The surface covered by the binder was a patch of helices and neighbouring loops, mixing nonpolar, polar and charged side chains, on the PTS N-acetylglucosamine transporter subunit IIBC from Sneathia.

The target sequence, which may represent one domain of the protein, was: MKKIIVASHHKLANGFKNTLEYILPNTVEIIDISAYLENVSVDKQIDEVLSNFTKEEQIFVFTDIPGGSVNQAFIRRLNDYNIELISGTNLSILISIATQLGEKNIDKDTIREEIINAASEIVYVNDKLASQSLDEDDE

The starting design was a helical minibinder of 65 residues: SKEDHVMALADAAGFVIKLIRRKLRKLKRTSDGETRDDIKEQIINYLKALKNIIEYMIKILKEPD

Folding the sequences together gives this model.
């Protein structure tokens, strides 16, 4: 079964893991890292998880805050492992990457496209409904 | 509840179908044979995930109350 890493401040990564297990069964193994929840350093937690991967296999890592301390900890390891590092994570990017994992690596153009598409799933619904009301006769 | 879980699975299936439709539109506008094969593989992976979701929904609904 293919694996992804989700890492966050506090319990957010565990929430993503539990939610994905609930809605996306038998698809992916989620390895969650909850930074600063225990007395164990985030660097130690990351190194323990990464030690289970080869340096060649493609590793998808999803972090919470772009540029935050968790994200920066993985940035420091980009040269040590074949990491595809995504930050500002939402449920949509997790679903789209997890359901695409297979025997082939996902190419960088595909990764970029999936991020653009996942970002578009963050919508201000009030505006979307108001716009649909103005165009209701088209449907 | 079991009904709530099936509803959540149905919502996830709907999102996966959205991903499939997006890739199908990309396939329709792609002429390079190697790129087309990659897109087809991505769609097949989405379909496998959808199959798993549907099978799990059926399993839940078949369980005795």
């Amino acid at each position: 079964m293919k694996k992804i890493i989700v890492a966050s401040h506090h319990k957010l990564a565990n929430g993503f893991k539990n939610t994905l297990e609930y809605i996306l069964p038998n698809t992916v193994e989620i390895i969650d890292i909850s930074a600063y929840l225990e007395n164990v350093s985030v660097d130690k937690q990351i190194d323990e998880v990464l030690s289970n991967f080869t340096k060649e296999e493609q590793i998808f890592v999803f972090t919470d805050i772009p540029g935050g301390s968790v994200n920066q900890a993985f940035i420091r390891r980009l040269n040590d492992y074949n990491i595809e590092l995504i930050s500002g994570t939402n449920l949509s990017i997790l679903i789209s990457i997890a359901t695409q994992l297979g025997e082939k690596n996902i190419d960088k153009d595909t990764i970029r496209e999936e991020i653009i598409n996942a970002a578009s799933e963050i919508v201000y619904v009030n505006d979307k409904l108001a716009s649909q009301s103005l165009d209701e006769d088209d449907e | 509840s079991k009904e709530d879980h099936v509803m959540a699975l149905a919502d996830a299936a709907g999102f996966v179908i959205k991903l499939i439709r997006r890739k199908l539109r990309k396939l329709k506008r792609t002429s390079d044979g190697e790129t087309r094969d990659d897109i087809k593989e991505q769609i097949i992976n989405y379909l496998k995930a959808l199959k798993n979701i549907i099978e799990y929904m059926i399993k839940i609904l078949k369980e005795p109350d």

Every gain, loss or lack of effect described here is a computed estimate rather than a measurement, as is every structure. At each step a script made replacements in the baseline, meaning the best binder design so far.

The first step, Q42->E, A49->L and Y56->M in the binder's second helix, was predicted to be deleterious. Neither this variant nor the starting design could be placed reliably on the target, so contacts offered no explanation. The starting design remained the baseline.

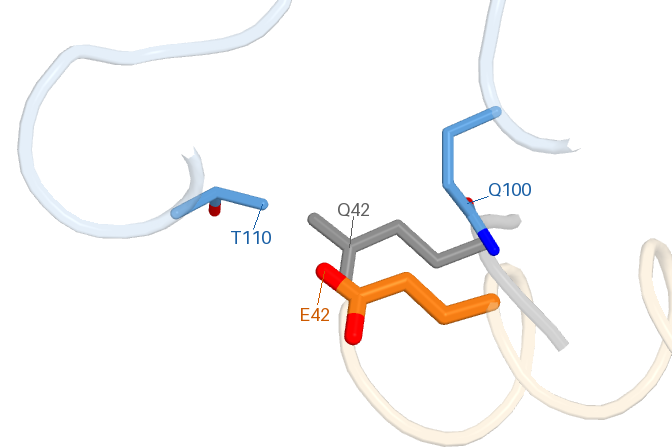
Q42->E is shown with target Q100 and T110, with the old side chain gray, the new one orange and the target residues blue. Here and below, any dashes link polar atoms that lie close in one sampled model; the text counts only contacts that most of the models share.

Next came L9->Y in the first helix and E41->Q in the second, which were predicted to weaken binding. The binder's position was again uncertain, so neither the added ring nor the lost charge could be tied to the result. Both replacements were discarded.

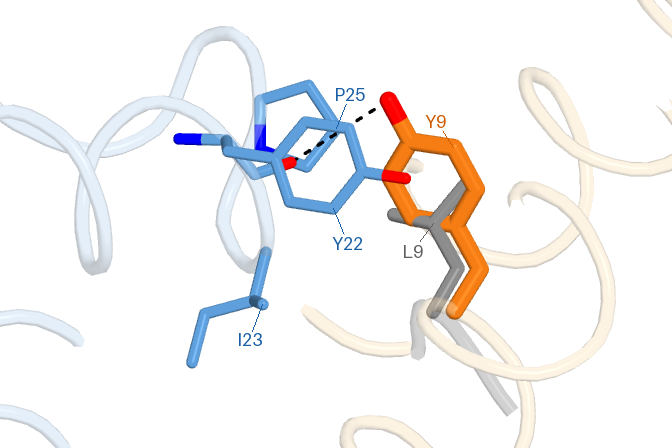
L9->Y is shown with target Y22, I23 and P25.

The combination of L9->I, D38->R and Y46->Q was predicted to strengthen binding greatly. The binder now had a well-defined position. Its I9 lay against nonpolar target I23 and P25, while R38 formed a salt bridge with target D107, which the original aspartate would probably have repelled. Binder Q46 hydrogen-bonded to target T99 and fitted against T99 and Q100. No single replacement could take the credit, and all three entered the baseline.

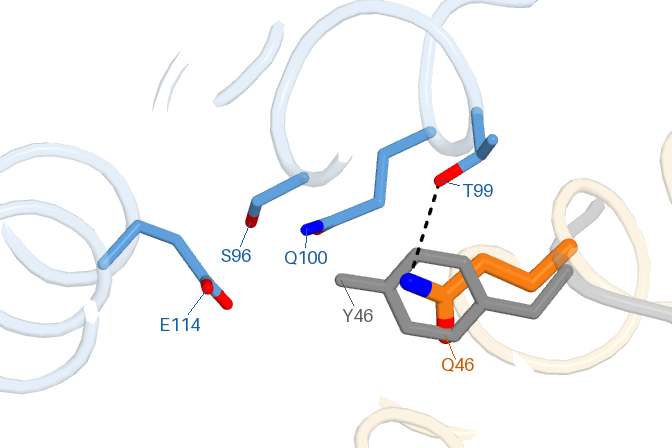
Y46->Q is shown with target S96, T99, Q100 and E114.

In the first helix, I9->A, F15->V and K18->D were together predicted to be damaging. Alanine no longer reached target I23 and P25. Valine kept the phenylalanine's contact with target I95 but lost S92 and E121, and aspartate gave up the lysine's salt bridge to target E121. The shorter side chains apparently left this face poorly covered, and none was kept.

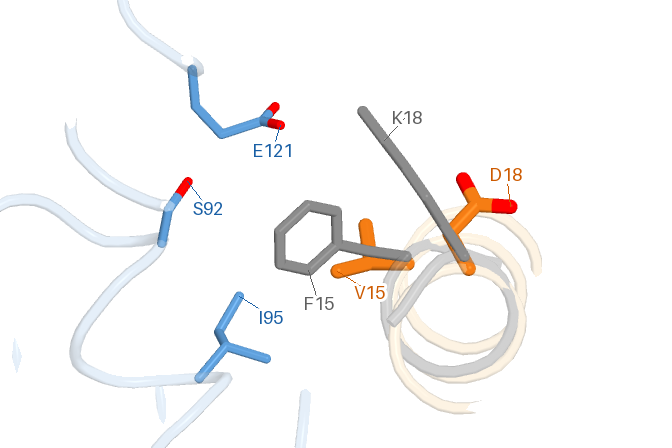
F15->V and K18->D are shown with target S92, I95 and E121.

Pairing K23->H with Y56->L was predicted to weaken binding sharply, and the baseline stood. Binder K23 had made a hydrogen bond to target Q100 and a salt bridge to E114, while Y56 had rested on target P25 and N26. The variant could not be positioned reliably, but a shorter, mostly neutral histidine would plausibly be a poor partner for the glutamate.

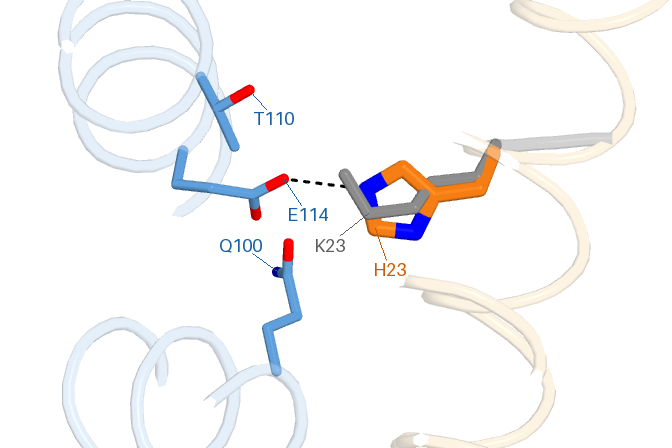
K23->H is shown with target Q100, T110 and E114.

The replacements R38->M and Y56->H, both in the second helix, were predicted to be deleterious. Methionine still touched target D107 but could not pair with its charge. Histidine kept contact with target P25 and traded N26 for Y22, hydrogen-bonding to the latter's backbone. Contacts along the binder's first helix also shifted. The gains seemingly did not offset the losses, and the pair was dropped.

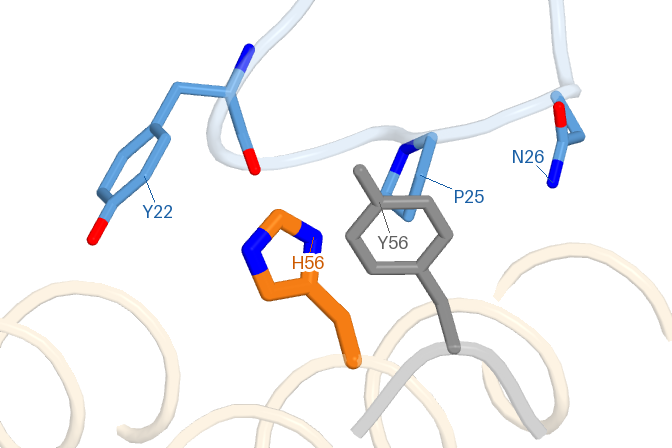
Y56->H is shown with target Y22, P25 and N26.

Two first-helix replacements, H5->W and K26->W, were predicted to weaken binding. Like the histidine, W5 lay against target Y22 and hydrogen-bonded to its backbone, although a bond from the binder's own backbone disappeared. W26 touched target T110 and E113 but lacked the lysine's salt bridge to E113. Aromatic bulk may have been a poor exchange for charge beside an acidic residue, and the baseline was retained.

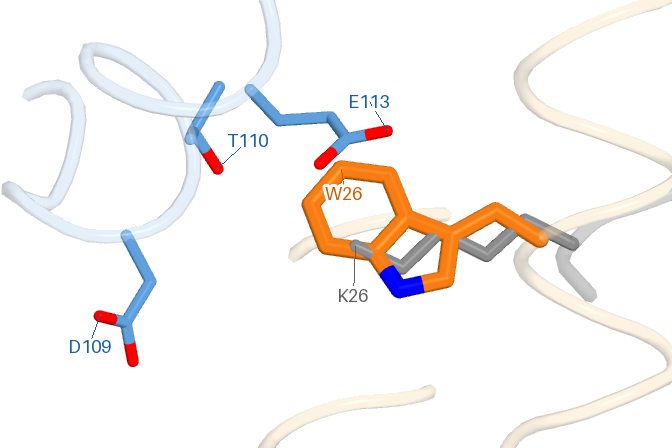
K26->W is shown with target D109, T110 and E113.

A step combining F15->A and N52->R was predicted to be damaging and was not adopted. Removing the ring abolished contact with target S92, I95 and E121. Binder N52 had hydrogen-bonded to the backbone of target P25 and N26, whereas arginine bonded only to N26. Binder R22 also switched its salt bridge from target E121 to E114. Both reductions in size at position 15 thus suggested a role for the ring, though neither isolated it.

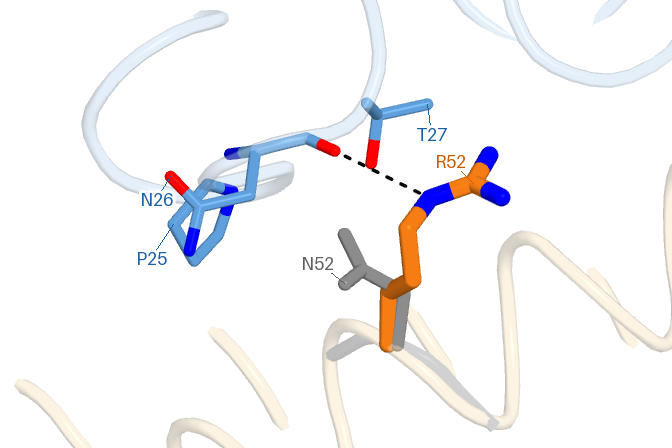
N52->R is shown with target P25, N26 and T27.

Along the second helix, E41->L, Q46->F and I53->L were predicted to be deleterious. L41 stayed against target K104 without the salt bridge, and F46 stayed against target T99 and Q100 without the hydrogen bonds to T99. L53 met target L24 and P25 as isoleucine had, while binder K23 lost its hold on target Q100. The missing polar interactions were a likely cause, and the set was discarded.

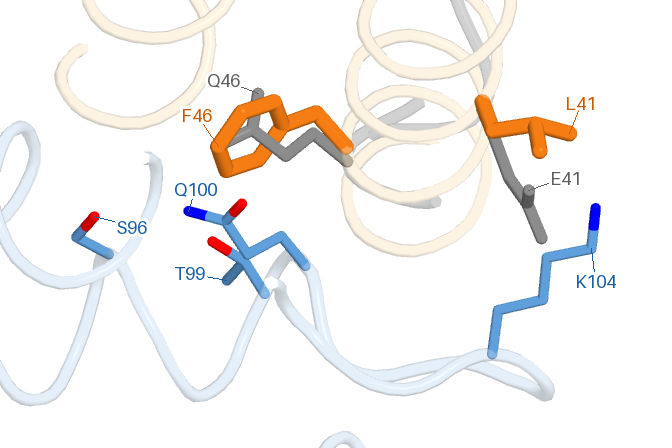
Q46->F and E41->L are shown with target S96, T99, Q100 and K104.

With K18->H, K26->H and N52->L, binding was predicted to weaken, leaving the baseline unchanged. At position 18, the salt bridge to target E121 became a hydrogen bond, and at position 26 steady contact with target E113 vanished. Leucine, whose side chain cannot form hydrogen bonds, only grazed target N26. Histidine appeared to lack the reach and charge that suited lysine to these glutamates.

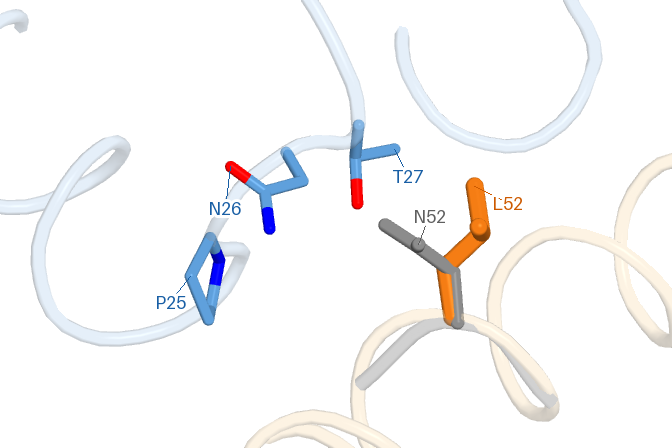
N52->L is shown with target P25, N26 and T27.

The set H5->L, R38->P and E41->Q was predicted to be severely damaging and was rejected. The old side chains had hydrogen-bonded to the backbone of target Y22 and formed salt bridges with target D107 and K104, respectively. The variant had no dependable placement. Besides the loss of those partners, proline may have distorted the second helix, since it lacks a backbone amide hydrogen.

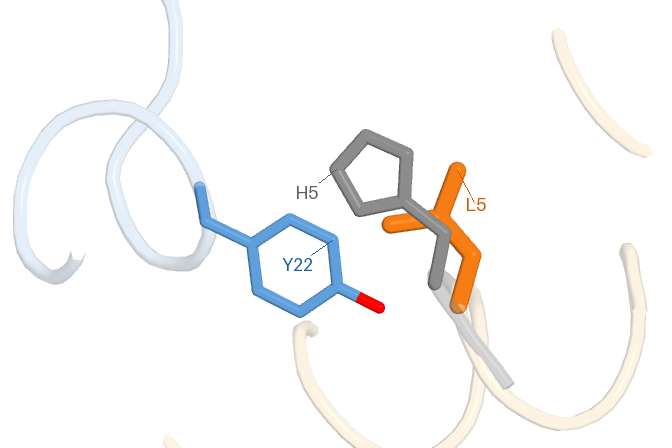
H5->L is shown with target Y22.

Introducing D4->S, R22->Q and N45->K was predicted to weaken binding. Position 4 remained at the fringe of target Y22. Binder R22 had lain against target N117 and paired with E121, both of which glutamine merely brushed. K45 preserved the asparagine's contacts with target Q100 and added a hydrogen bond to the backbone of target K104, but binder K23 lost contact with Q100. The losses probably outweighed that addition, and the baseline stayed.

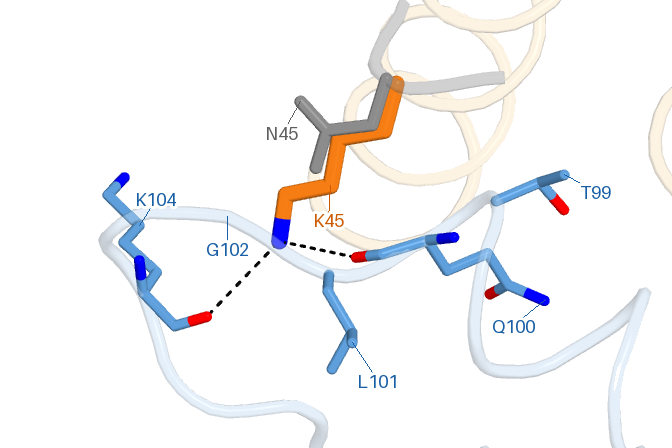
N45->K is shown with target T99, Q100, L101, G102 and K104.

The pair D4->M and L47->K, one in each helix, was predicted to be beneficial. The contacts did not explain why. Methionine, like aspartate, only skimmed target Y22, and position 47 had no steady target contact before or after. The binder's more positive net charge might have suited the acidic residues of the site, but that idea was untested. Both replacements joined the baseline.

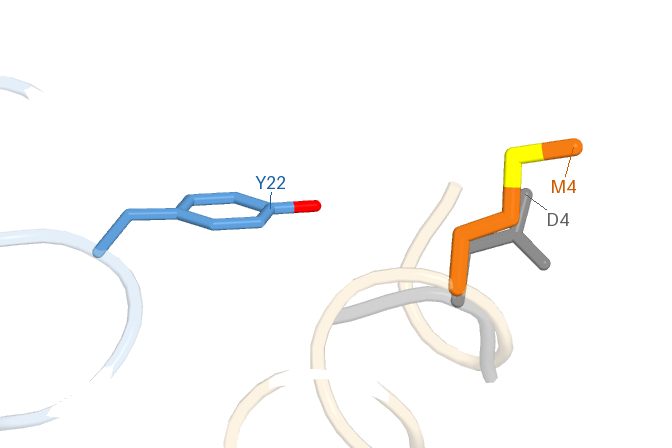
D4->M is shown with target Y22.

Together, A12->S, K23->Y and N45->Y were predicted to be strongly deleterious, and none was retained. Binder A12 had sat against nonpolar target I23, K23 had engaged target Q100 and E114, and N45 had hydrogen-bonded to the Q100 backbone. Two large rings may have crowded the area around Q100, although the variant's position was too uncertain to show this.

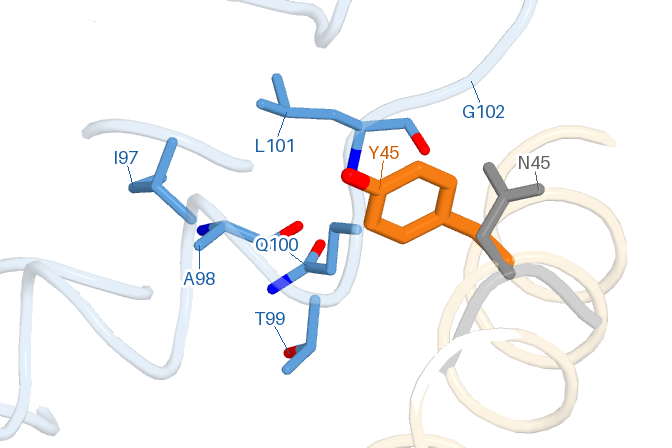
N45->Y is shown with target I97, A98, T99, Q100, L101 and G102, with the variant laid onto the earlier design's pose.

In the first helix, V16->T and R21->Y were predicted to weaken binding and were set aside. Valine had lightly touched target L24, I95 and T99, whereas threonine touched only I95 and T99. Position 21 made no steady contact in either form, and binder I9 lost contact with target I23. A hydroxyl may have been unwelcome in these largely nonpolar surroundings, but such small changes gave no firm explanation.

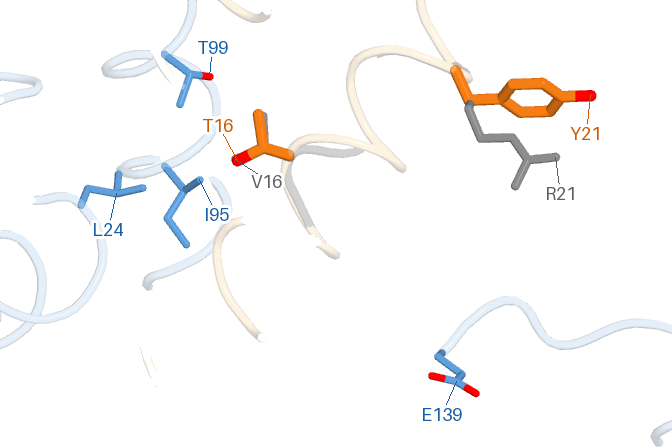
V16->T and R21->Y are shown with target L24, I95, T99 and E139.

The replacements A8->W, V16->Y and Q46->M were predicted to be highly damaging, so the baseline held. Binder A8 had sat against target Y22, and V16 near target L24, I95 and T99. Large rings there could have pushed the surfaces apart, while methionine lacked the glutamine's amide beside target T99. With no reliable placement for the variant, these causes remained conjecture.

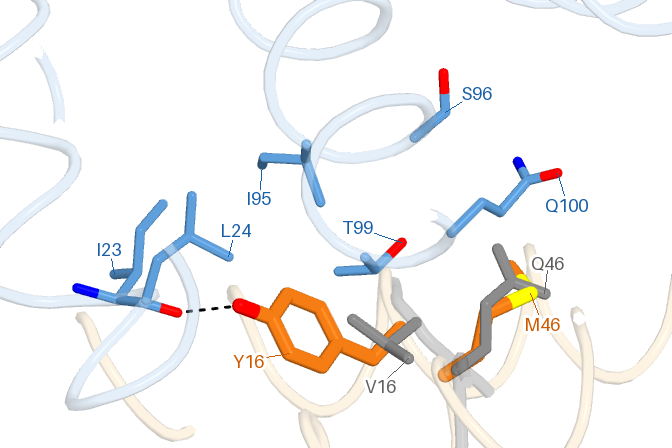
Q46->M and V16->Y are shown with target I23, L24, I95, S96, T99 and Q100.

In the second helix, Q42->L and A49->V were predicted to be advantageous, and both entered the baseline. Leucine gave up the glutamine's hydrogen bond to target T110 but lay against both Q100 and T110. Valine kept the alanine's contact with target T99 and also reached T27. Closer nonpolar packing against the threonine methyl groups was a plausible reason. Leucine at position 49 had been rejected in the first step, but with different companions and a different baseline, so that result set no firm size limit.

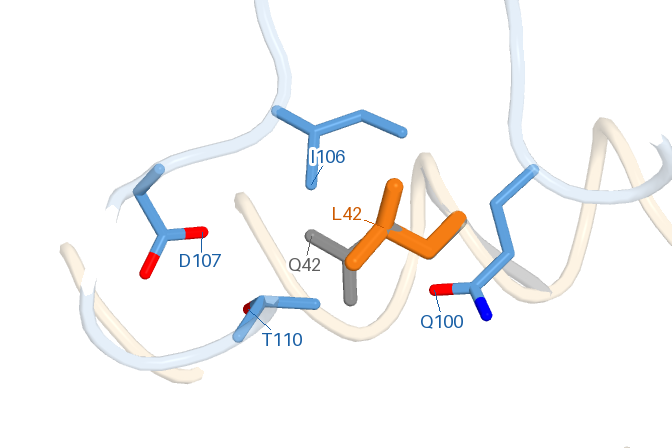
Q42->L is shown with target Q100, I106, D107 and T110.

This baseline was the best design overall and was predicted to bind far more strongly than the start. It carried D4->M, L9->I, D38->R, Q42->L, Y46->Q, L47->K and A49->V, and its modelled interface was well defined.

Its sequence was: SKEMHVMAIADAAGFVIKLIRRKLRKLKRTSDGETRDRIKELIINQKKVLKNIIEYMIKILKEPD

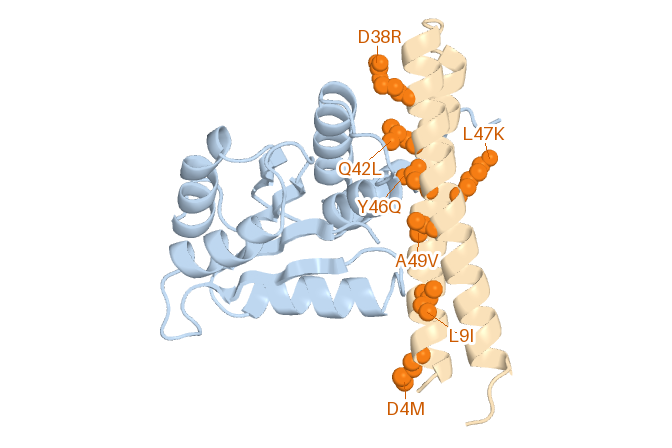
The whole final complex is shown with the target pale blue, the binder pale orange and the side chains that differ from the start as orange spheres.

For this target, the predictions favored fitted nonpolar contacts supported by complementary charges. Binder A8, I9, A12, I53 and Y56 covered target Y22 to P25, with small side chains at positions 8 and 12. Binder F15 and L19 supplied larger nonpolar groups against target S92, I95 and S96, while aliphatic L42 and V49 met the target's threonines. Long, positive side chains were favored at binder positions 18, 22, 23, 26 and 38, facing target E121, E114, E113 and D107, as was a negative one at position 41, facing target K104. Binder H5, N45, Q46 and N52 provided hydrogen bonds, largely to the target's backbone.

The predictions went against steps that removed those charges, shrank F15, exchanged the hydrogen-bonding residues at positions 5, 46 and 52 for nonpolar ones, or placed large rings at positions 8, 16, 23 and 45. Because every step combined replacements, these preferences were inferred from groups of changes rather than established for any one residue.